The target is ribosomal protein S18-alanine N-acetyltransferase from Actinomycetota.

Target sequence: MRRRHLRQVLRIDHAVYPRPWSLGLYLGELATIEGRSYLVARRGTQVVGYAGLMVIAGDAHVTTVAVAPSHQHQGIGTRLLLVLVRDAVALGAERITLEVRASNREAQSLYGRFGFAPAGIRKGYYVDNREDAVIMWAIDVTGEEHAARLAGIEASLPRPSVLQGVRSA

Starting minibinder sequence: MERFLRKLRRYKREILRYIREYDDAEPAIRELNRMYRELLEEVKRYGEDDPELKRRFEEFRDEKHDLIMLLYARLHGPRAQ

Structure prediction before any mutation:
Amino acid sequence: MRRRHLRQVLRIDHAVYPRPWSLGLYLGELATIEGRSYLVARRGTQVVGYAGLMVIAGDAHVTTVAVAPSHQHQGIGTRLLLVLVRDAVALGAERITLEVRASNREAQSLYGRFGFAPAGIRKGYYVDNREDAVIMWAIDVTGEEHAARLAGIEASLPRPSVLQGVRSA
Amino acid sequence: MERFLRKLRRYKREILRYIREYDDAEPAIRELNRMYRELLEEVKRYGEDDPELKRRFEEFRDEKHDLIMLLYARLHGPRAQ
Repeated sequence: MRRRHLRQVLRIDHAVYPRPWSLGLYLGELATIEGRSYLVARRGTQVVGYAGLMVIAGDAHVTTVAVAPSHQHQGIGTRLLLVLVRDAVALGAERITLEVRASNREAQSLYGRFGFAPAGIRKGYYVDNREDAVIMWAIDVTGEEHAARLAGIEASLPRPSVLQGVRSA
Repeated sequence: MERFLRKLRRYKREILRYIREYDDAEPAIRELNRMYRELLEEVKRYGEDDPELKRRFEEFRDEKHDLIMLLYARLHGPRAQ
């Protein structure tokens, strides 16, 4: 993710999140290189999705994952997570956590494929409808079992991702 | 063991200080990562021969996570997936 992508990122952000991030927040994350990974997925020049995380002392937190509504259900979230989780490991993450809507079973199933498991509930977390968040954790992400899991997911994709400007690719 | 426990206590003190003072996240994250790497190296070096040291580190790792989640909440606030 670069500053030039932010107009399209913010457009998706406003379409998908009830409380979108500000331009300033994204600029702050992009300016902070230590322990951050922010990615865009593109088709040509069009941004169709993005994801980001932050790593502190072996714990990664997925801060955002979004796919443009017009491009959902096409494996873009899977491709974003493959790169994001590998970047987390390269940044020294031993565990990865996220929050997901209790009603979003599709996202929970996707995270389950990546080795995330439910670990708790944040009651009334989402301000738009007071929905609960499921807290999910992927542990031992530096291990061989986790690496094999990612390789299996990547092998299931019909075509390899084209990676540009990513940390460990 | 005693030296290792002092390092754990120091790390917790520094996390709490950064949460309270919260001036600039980048230097704080850099220092917390450096201190964590030192602790991790001690566990790698001595943990197989000292199960209590390993157990203490694992308990610390969970407590550290709770403190870091407070830092995340101050930086970003709640965000829907």

All structures and binding effects described here are computed predictions, not measurements.

## Variant 1: position 36

The mutation is tyrosine 36 to histidine, in the binder's second helix, where Tyr36 rests on target Ala57 and hydrogen-bonds to target Glu94. Set against the starting design, the variant is predicted to be a weaker binder. It has no reliable docked position, perhaps because the shorter histidine cannot reach both partners. The starting design remains the current lead.

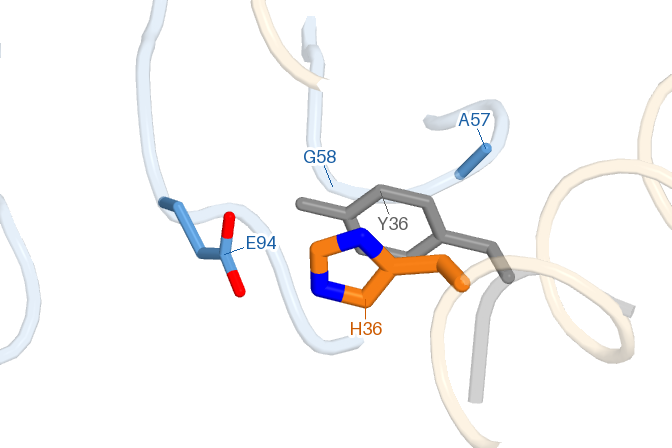
Tyrosine 36 to histidine, overlaid on the earlier pose, with the old side chain gray, the new one orange, and target Ala57, Gly58 and Glu94 blue. Only one of the repeated predictions is pictured each time, with dashes for its possible hydrogen bonds; the discussion ignores those that don't recur across predictions.

## Variant 2: positions 61 and 81

Arginine 61 to glutamate, in helix 3, is paired with glutamine 81 to tryptophan, at the tip of the binder's C-terminal tail. Arg61 lies against target Arg95, while Gln81 contacts target Val65 and hydrogen-bonds to Tyr111. The predicted effect on binding is unfavorable. The modelled complex is too uncertain to show whether charge reversal or added bulk is responsible.

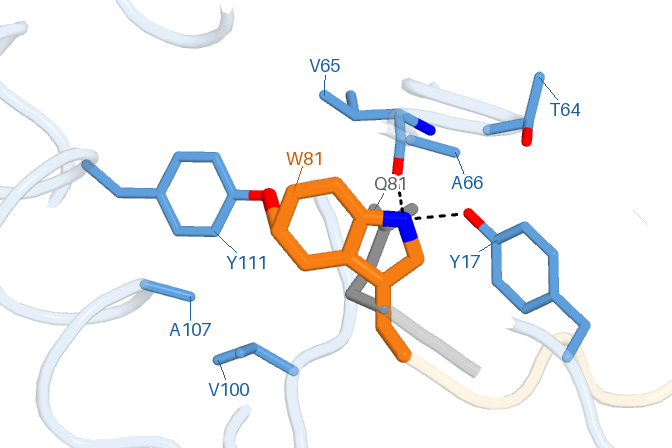
Glutamine 81 to tryptophan, with target Tyr17, Val65, Val100 and Tyr111.

## Variant 3: positions 26 and 81

The mutations are glutamate 26 to arginine and glutamine 81 to arginine. Glu26, in helix 2, touches target Thr32, and Gln81 meets target Val65 and Tyr111. After these changes, the binder is expected to lose affinity relative to the current lead. Both add positive charge, but no dependable placement emerges to explain the loss.

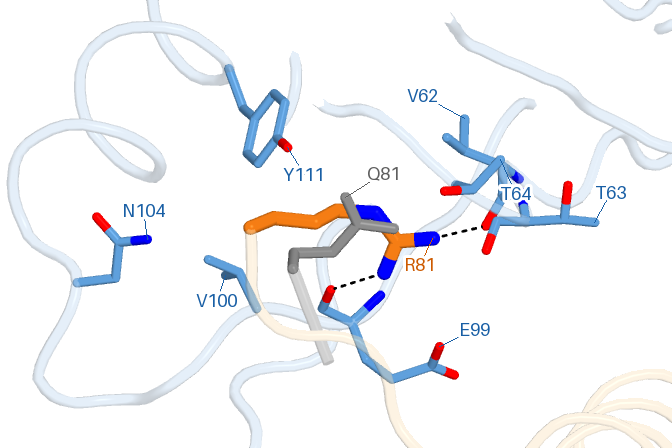
Glutamine 81 to arginine, with target Val62, Glu99 and Tyr111.

## Variant 4: positions 36 and 80

Tyrosine 36 to asparagine accompanies alanine 80 to leucine. Tyr36 contacts target Ala57 and Glu94, and Ala80, in the tail, sits against target Tyr126. With both in place, the target is predicted to be engaged worse than by the current lead. The new contacts are unresolved, so either the lost ring or the bulkier tail could be the cause.

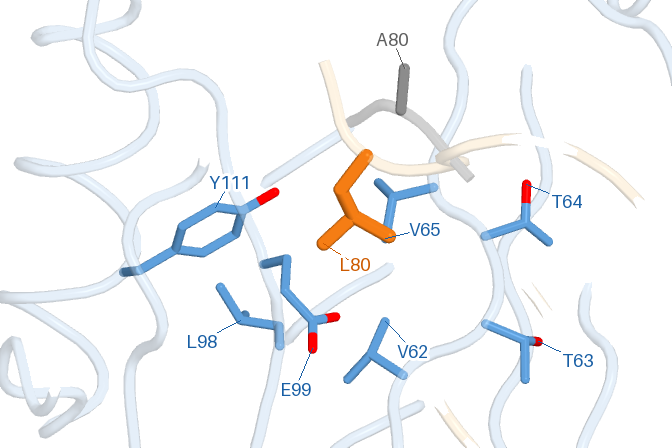
Alanine 80 to leucine, with target Val62, Val65, Leu98 and Tyr111.

## Variant 5: positions 62 and 69

Helix 3 receives aspartate 62 to phenylalanine and methionine 69 to isoleucine. Asp62 forms a salt bridge with target Arg95, whereas Met69 only grazes target His61, Glu99 and Arg122. This variant is a stronger predicted binder than the current lead, and replaces it.

Ile69 settles against target His61, Phe62 brushes target Trp137, and the binder shifts. Binder Glu58 now pairs with target Arg95, while binder Arg61 stops leaning on that residue and bonds to target Asp59 and the Ala57 backbone. Binder Tyr36 and Lys64 lose hydrogen bonds. Better charge pairing may underlie the gain, which cannot be assigned to either mutation alone.

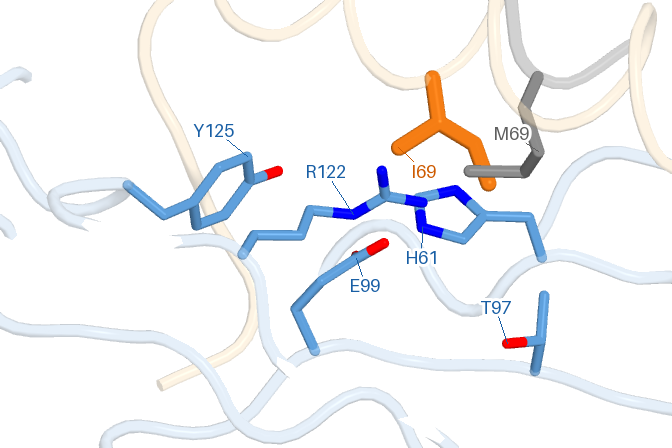
Methionine 69 to isoleucine, with target His61, Glu99 and Arg122.

## Variant 6: position 32

Leucine 32 to phenylalanine alters a helix 2 residue that lies against target Ile56 and Ala57. The computed effect on binding is favorable, and the variant becomes the current lead. Phe32 keeps the same partners, so its broader, more rigid side chain probably covers this nonpolar patch more fully.

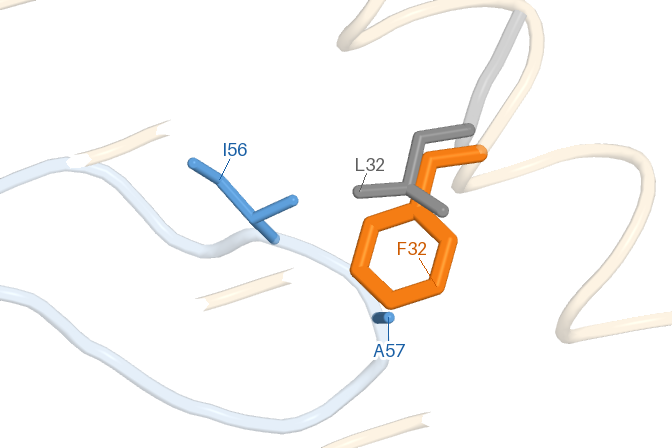
Leucine 32 to phenylalanine, with target Ile56 and Ala57.

## Variant 7: positions 61 and 62

Arginine 61 to phenylalanine is combined with phenylalanine 62 to leucine. In the current lead, Arg61 forms salt bridges with target Asp59 and Glu94 and hydrogen-bonds to the Ala57 backbone, while Phe62 rests on target Trp137. The binder is expected to show a large loss in affinity. Phe61 offers only packing against Ala57, and Leu62 scarcely reaches target Arg95. Losing the charge pairs, the aromatic contact or both is the likely cause.

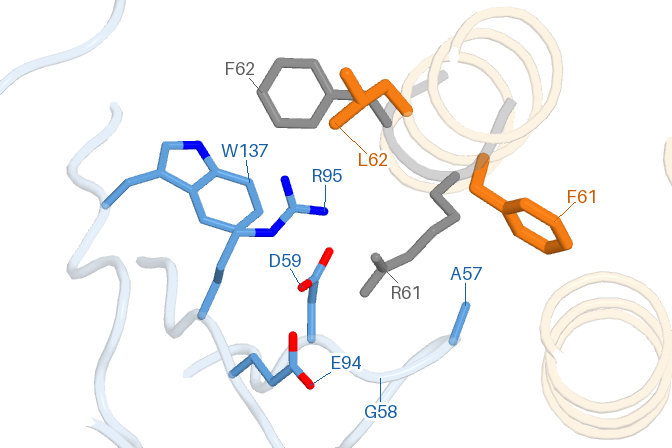
Arginine 61 to phenylalanine and phenylalanine 62 to leucine, with target Ala57, Asp59, Glu94, Arg95 and Trp137.

## Variant 8: positions 62 and 78

The mutations are phenylalanine 62 to isoleucine and proline 78 to tryptophan. Phe62 contacts target Trp137, and Pro78, in the tail, lies against target Tyr125 and Tyr126. Modelled engagement of the target is far worse than with the current lead.

Ile62 finds no lasting partner. Trp78 reaches target Met54, His61, Thr63, Glu99 and Tyr125, but binder Arg79 and Ala80 lose their hydrogen bonds to target Thr64 and Thr63, respectively. The new packing apparently cannot make up for a disturbed tail, the missing Trp137 contact, or both.

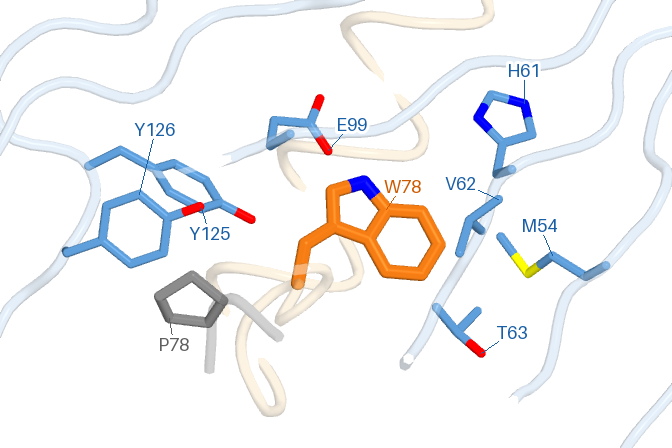
Proline 78 to tryptophan, with target Met54, His61, Glu99 and Tyr125.

## Variant 9: positions 77 and 78

Glycine 77 to tryptophan and proline 78 to tyrosine change the start of the tail. Gly77 skims target Arg19 and Trp21, and Pro78 meets target Tyr125 and Tyr126. Against the current lead, this is predicted to be a much weaker binder. It cannot be placed reliably. Glycine's freedom to turn and proline's rigidity may help steer the tail in a way that large aromatic residues do not.

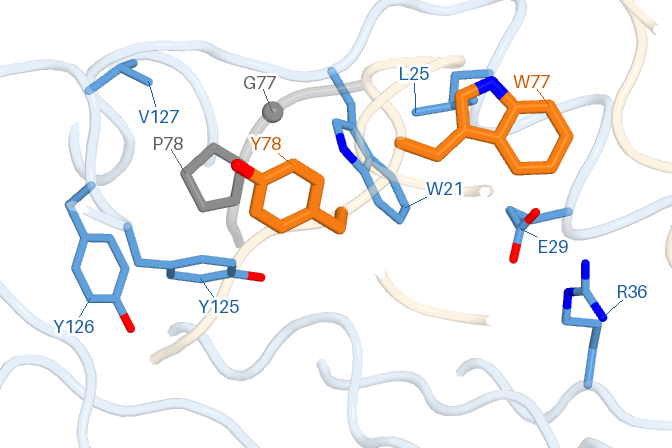
Glycine 77 to tryptophan and proline 78 to tyrosine, overlaid on the earlier pose, with target Trp21, Tyr125 and Tyr126.

## Variant 10: position 79

The mutation is arginine 79 to aspartate, in the tail. Arg79 forms a salt bridge with target Asp13, lies against Tyr17 and Trp21, and hydrogen-bonds to Tyr26 and Thr64. The predicted effect on binding is strongly unfavorable. No trustworthy arrangement results, plausibly because a short, negative side chain is mismatched to an acidic, aromatic site that accommodates a long cation.

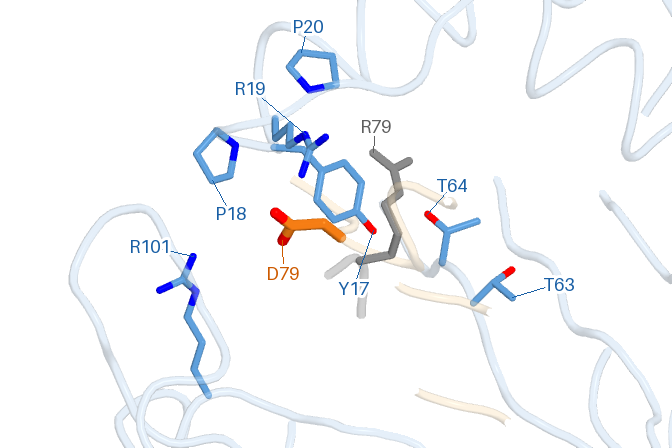
Arginine 79 to aspartate, overlaid on the earlier pose, with target Tyr17, Arg19, Thr64 and Arg101.

## Variant 11: positions 26 and 36

Helix 2 receives glutamate 26 to aspartate and tyrosine 36 to leucine. Glu26 pairs with target Arg36 near target Glu29, and binder Tyr36 covers target Ala57 and Gly58. After these mutations, computed affinity falls far below that of the current lead.

Asp26 and Leu36 make only glancing contact with target Arg36 and Ala57, respectively. Binder Phe32 also loses target Ala57, Arg61 loses target Glu94, and Ile68 loses target Ile56. Shortening the two side chains seems to loosen the surrounding interface.

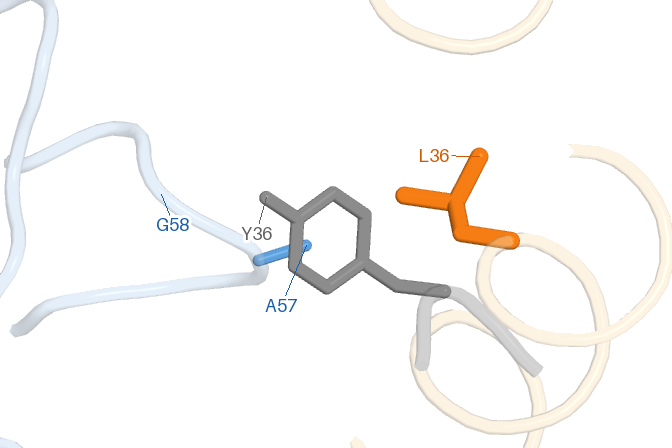
Tyrosine 36 to leucine, with target Ala57 and Gly58.

## Variant 12: position 79

Arginine 79 to alanine changes the tail residue that pairs with target Asp13 and contacts Tyr17, Trp21, Tyr26 and Thor-free hydroxyl Thr64. With alanine in place, the target is predicted to be engaged worse than by the current lead.

Ala79 touches target Thr63, and its backbone hydrogen-bonds to target Tyr125. Binder Tyr36 and Gln81 lose contacts with target Gly58 and Val16. The penalty is milder than with aspartate, suggesting that removing arginine is costly and a negative charge adds to the cost.

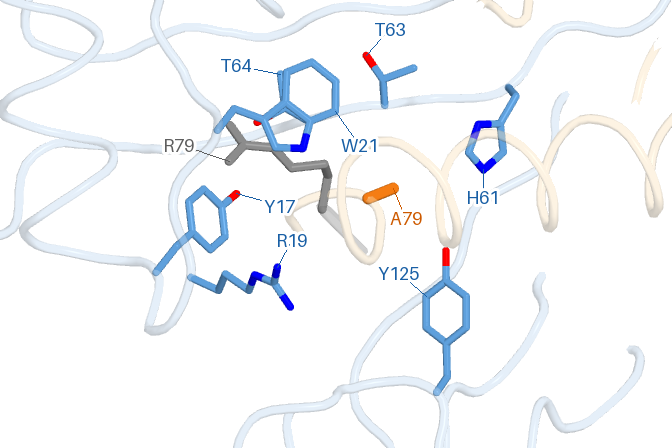
Arginine 79 to alanine, with target Tyr17, Trp21, Thr63 and Tyr125.

## Variant 13: positions 76 and 79

Histidine 76 to arginine is paired with arginine 79 to lysine. His76, at the end of helix 3, touches target Leu25 and bonds through its backbone to target Trp21, while Arg79 occupies the site beside target Asp13. The variant is a far weaker predicted binder than the current lead. Its contacts remain uncertain. Lysine preserves the charge but lacks arginine's flat guanidinium group, although the change at 76 could equally be responsible.

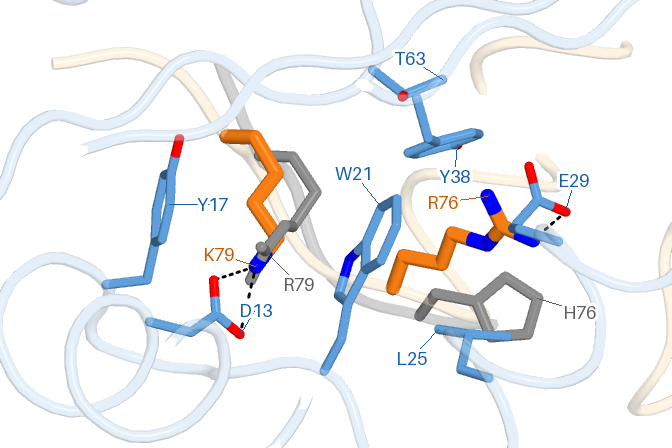
Histidine 76 to arginine and arginine 79 to lysine, with target Asp13, Trp21, Leu25 and Glu29.

## Variant 14: position 61

The mutation is arginine 61 to lysine, at the residue linking target Asp59, Glu94 and the Ala57 backbone. Its computed effect on binding is strongly unfavorable. Lys61 keeps none of these bonds, yet stays near the positive charge of target Arg95. Charge alone therefore appears insufficient, and the site probably needs arginine's reach and its ability to donate hydrogen bonds in several directions.

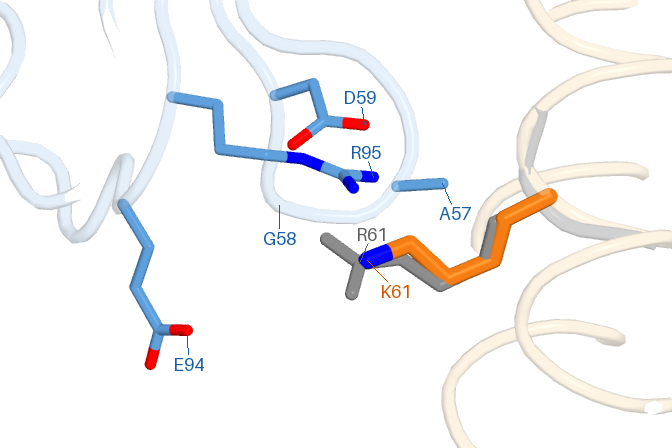
Arginine 61 to lysine, with target Ala57, Asp59, Glu94 and Arg95.

## Variant 15: positions 65 and 81

Histidine 65 to phenylalanine accompanies glutamine 81 to valine. His65, in helix 3, rests on target Asp59. Gln81 lies against target Tyr17, Arg101 and Tyr126, with hydrogen bonds to Val16, Arg101 and Asn104. The binder is expected to gain affinity over the current lead, and both mutations are carried forward.

Phe65 spreads across target Ile56, Asp59, Ala60, His61, Thr97 and Trp137. Val81 occupies a different site, among target Val62, Thr64, Val65, Leu98 and Tyr111, and its backbone hydrogen-bonds to Glu99 and Tyr111. Other contacts rearrange, with binder Pro78 gaining target Val127 and binder Ile68 losing target Ile56. Better burial of nonpolar surface is a likely reason, though the two contributions cannot be separated.

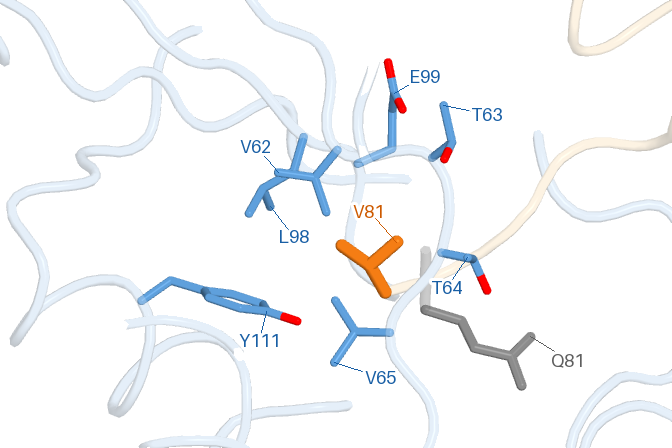
Glutamine 81 to valine, with target Val62, Val65, Leu98, Glu99 and Tyr111.

## Variant 16: positions 36 and 76

The mutations are tyrosine 36 to phenylalanine and histidine 76 to phenylalanine, at residues touching target Ala57 and Leu25, respectively. With both in place, predicted engagement is far worse than with the current lead. Each new ring keeps its predecessor's partner. Binder Phe32 loses target Ala57, while binder Arg61 and Ile68 gain contacts with target Gly58 and Ile56. These modest changes do not explain so large a loss.

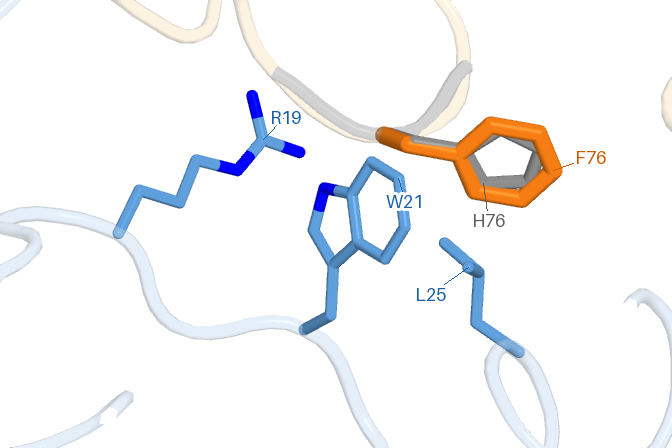
Histidine 76 to phenylalanine, with target Arg19, Trp21 and Leu25.

## Variant 17: positions 33 and 70

Asparagine 33 to tyrosine, in helix 2, is combined with leucine 70 to phenylalanine, in helix 3. Asn33 hydrogen-bonds to the backbone of target Ala57, and Leu70 lies along target Arg122. Set against the current lead, the variant is predicted to be a much weaker binder. Tyr33 only brushes target Ile56 and Ala57, Phe70 has no consistent partner, and binder Pro78 loses target Val127. The larger rings seem unable to reproduce the fit of the smaller residues.

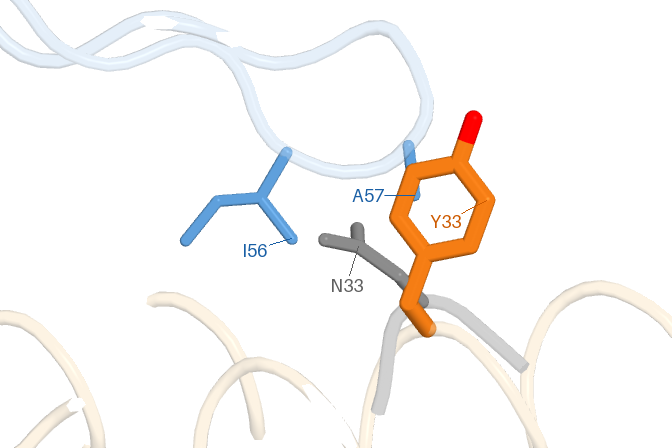
Asparagine 33 to tyrosine, with target Ile56 and Ala57.

## Final design and interface preferences

The best design overall is variant 15, predicted to bind far better than the starting design, with a confidently modelled interface. It carries leucine 32 to phenylalanine, aspartate 62 to phenylalanine, histidine 65 to phenylalanine, methionine 69 to isoleucine and glutamine 81 to valine.

Final sequence: MERFLRKLRRYKREILRYIREYDDAEPAIREFNRMYRELLEEVKRYGEDDPELKRRFEEFRFEKFDLIILLYARLHGPRAV

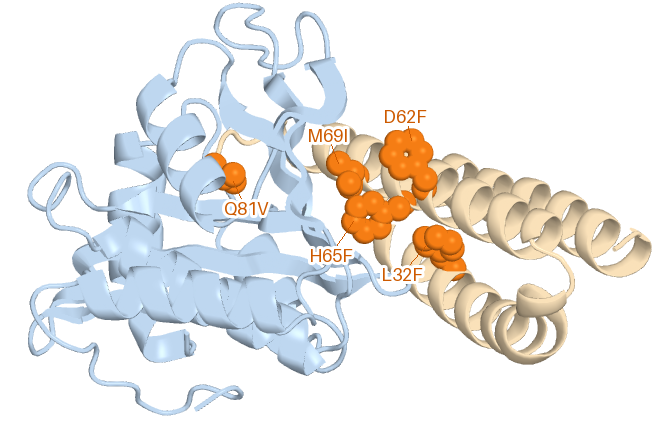
The final complex, with the target pale blue, the binder pale orange, and side chains that differ from the start as orange spheres.

The predictions favor two arginine anchors on the binder, both supported by single mutations: Arg61 at target Asp59 and Glu94, and Arg79 at target Asp13, Tyr17 and Trp21. They also favor nonpolar packing, most directly by Phe32 on target Ile56 and Ala57. Paired mutations support Phe62 and Phe65 near target Trp137, Ile69 on target His61, and a compact Val81 beside target Val65, Leu98 and Tyr111.

The predictions disfavor replacing either arginine, even with lysine at 61, and placing bulky residues at tail positions 77, 78, 80 and 81. They favor retaining binder Glu26, Asn33, Tyr36, Leu70 and His76. Apart from the arginines and Tyr36, these cautions rest on combined mutations, so they indicate what to avoid without isolating each position's share.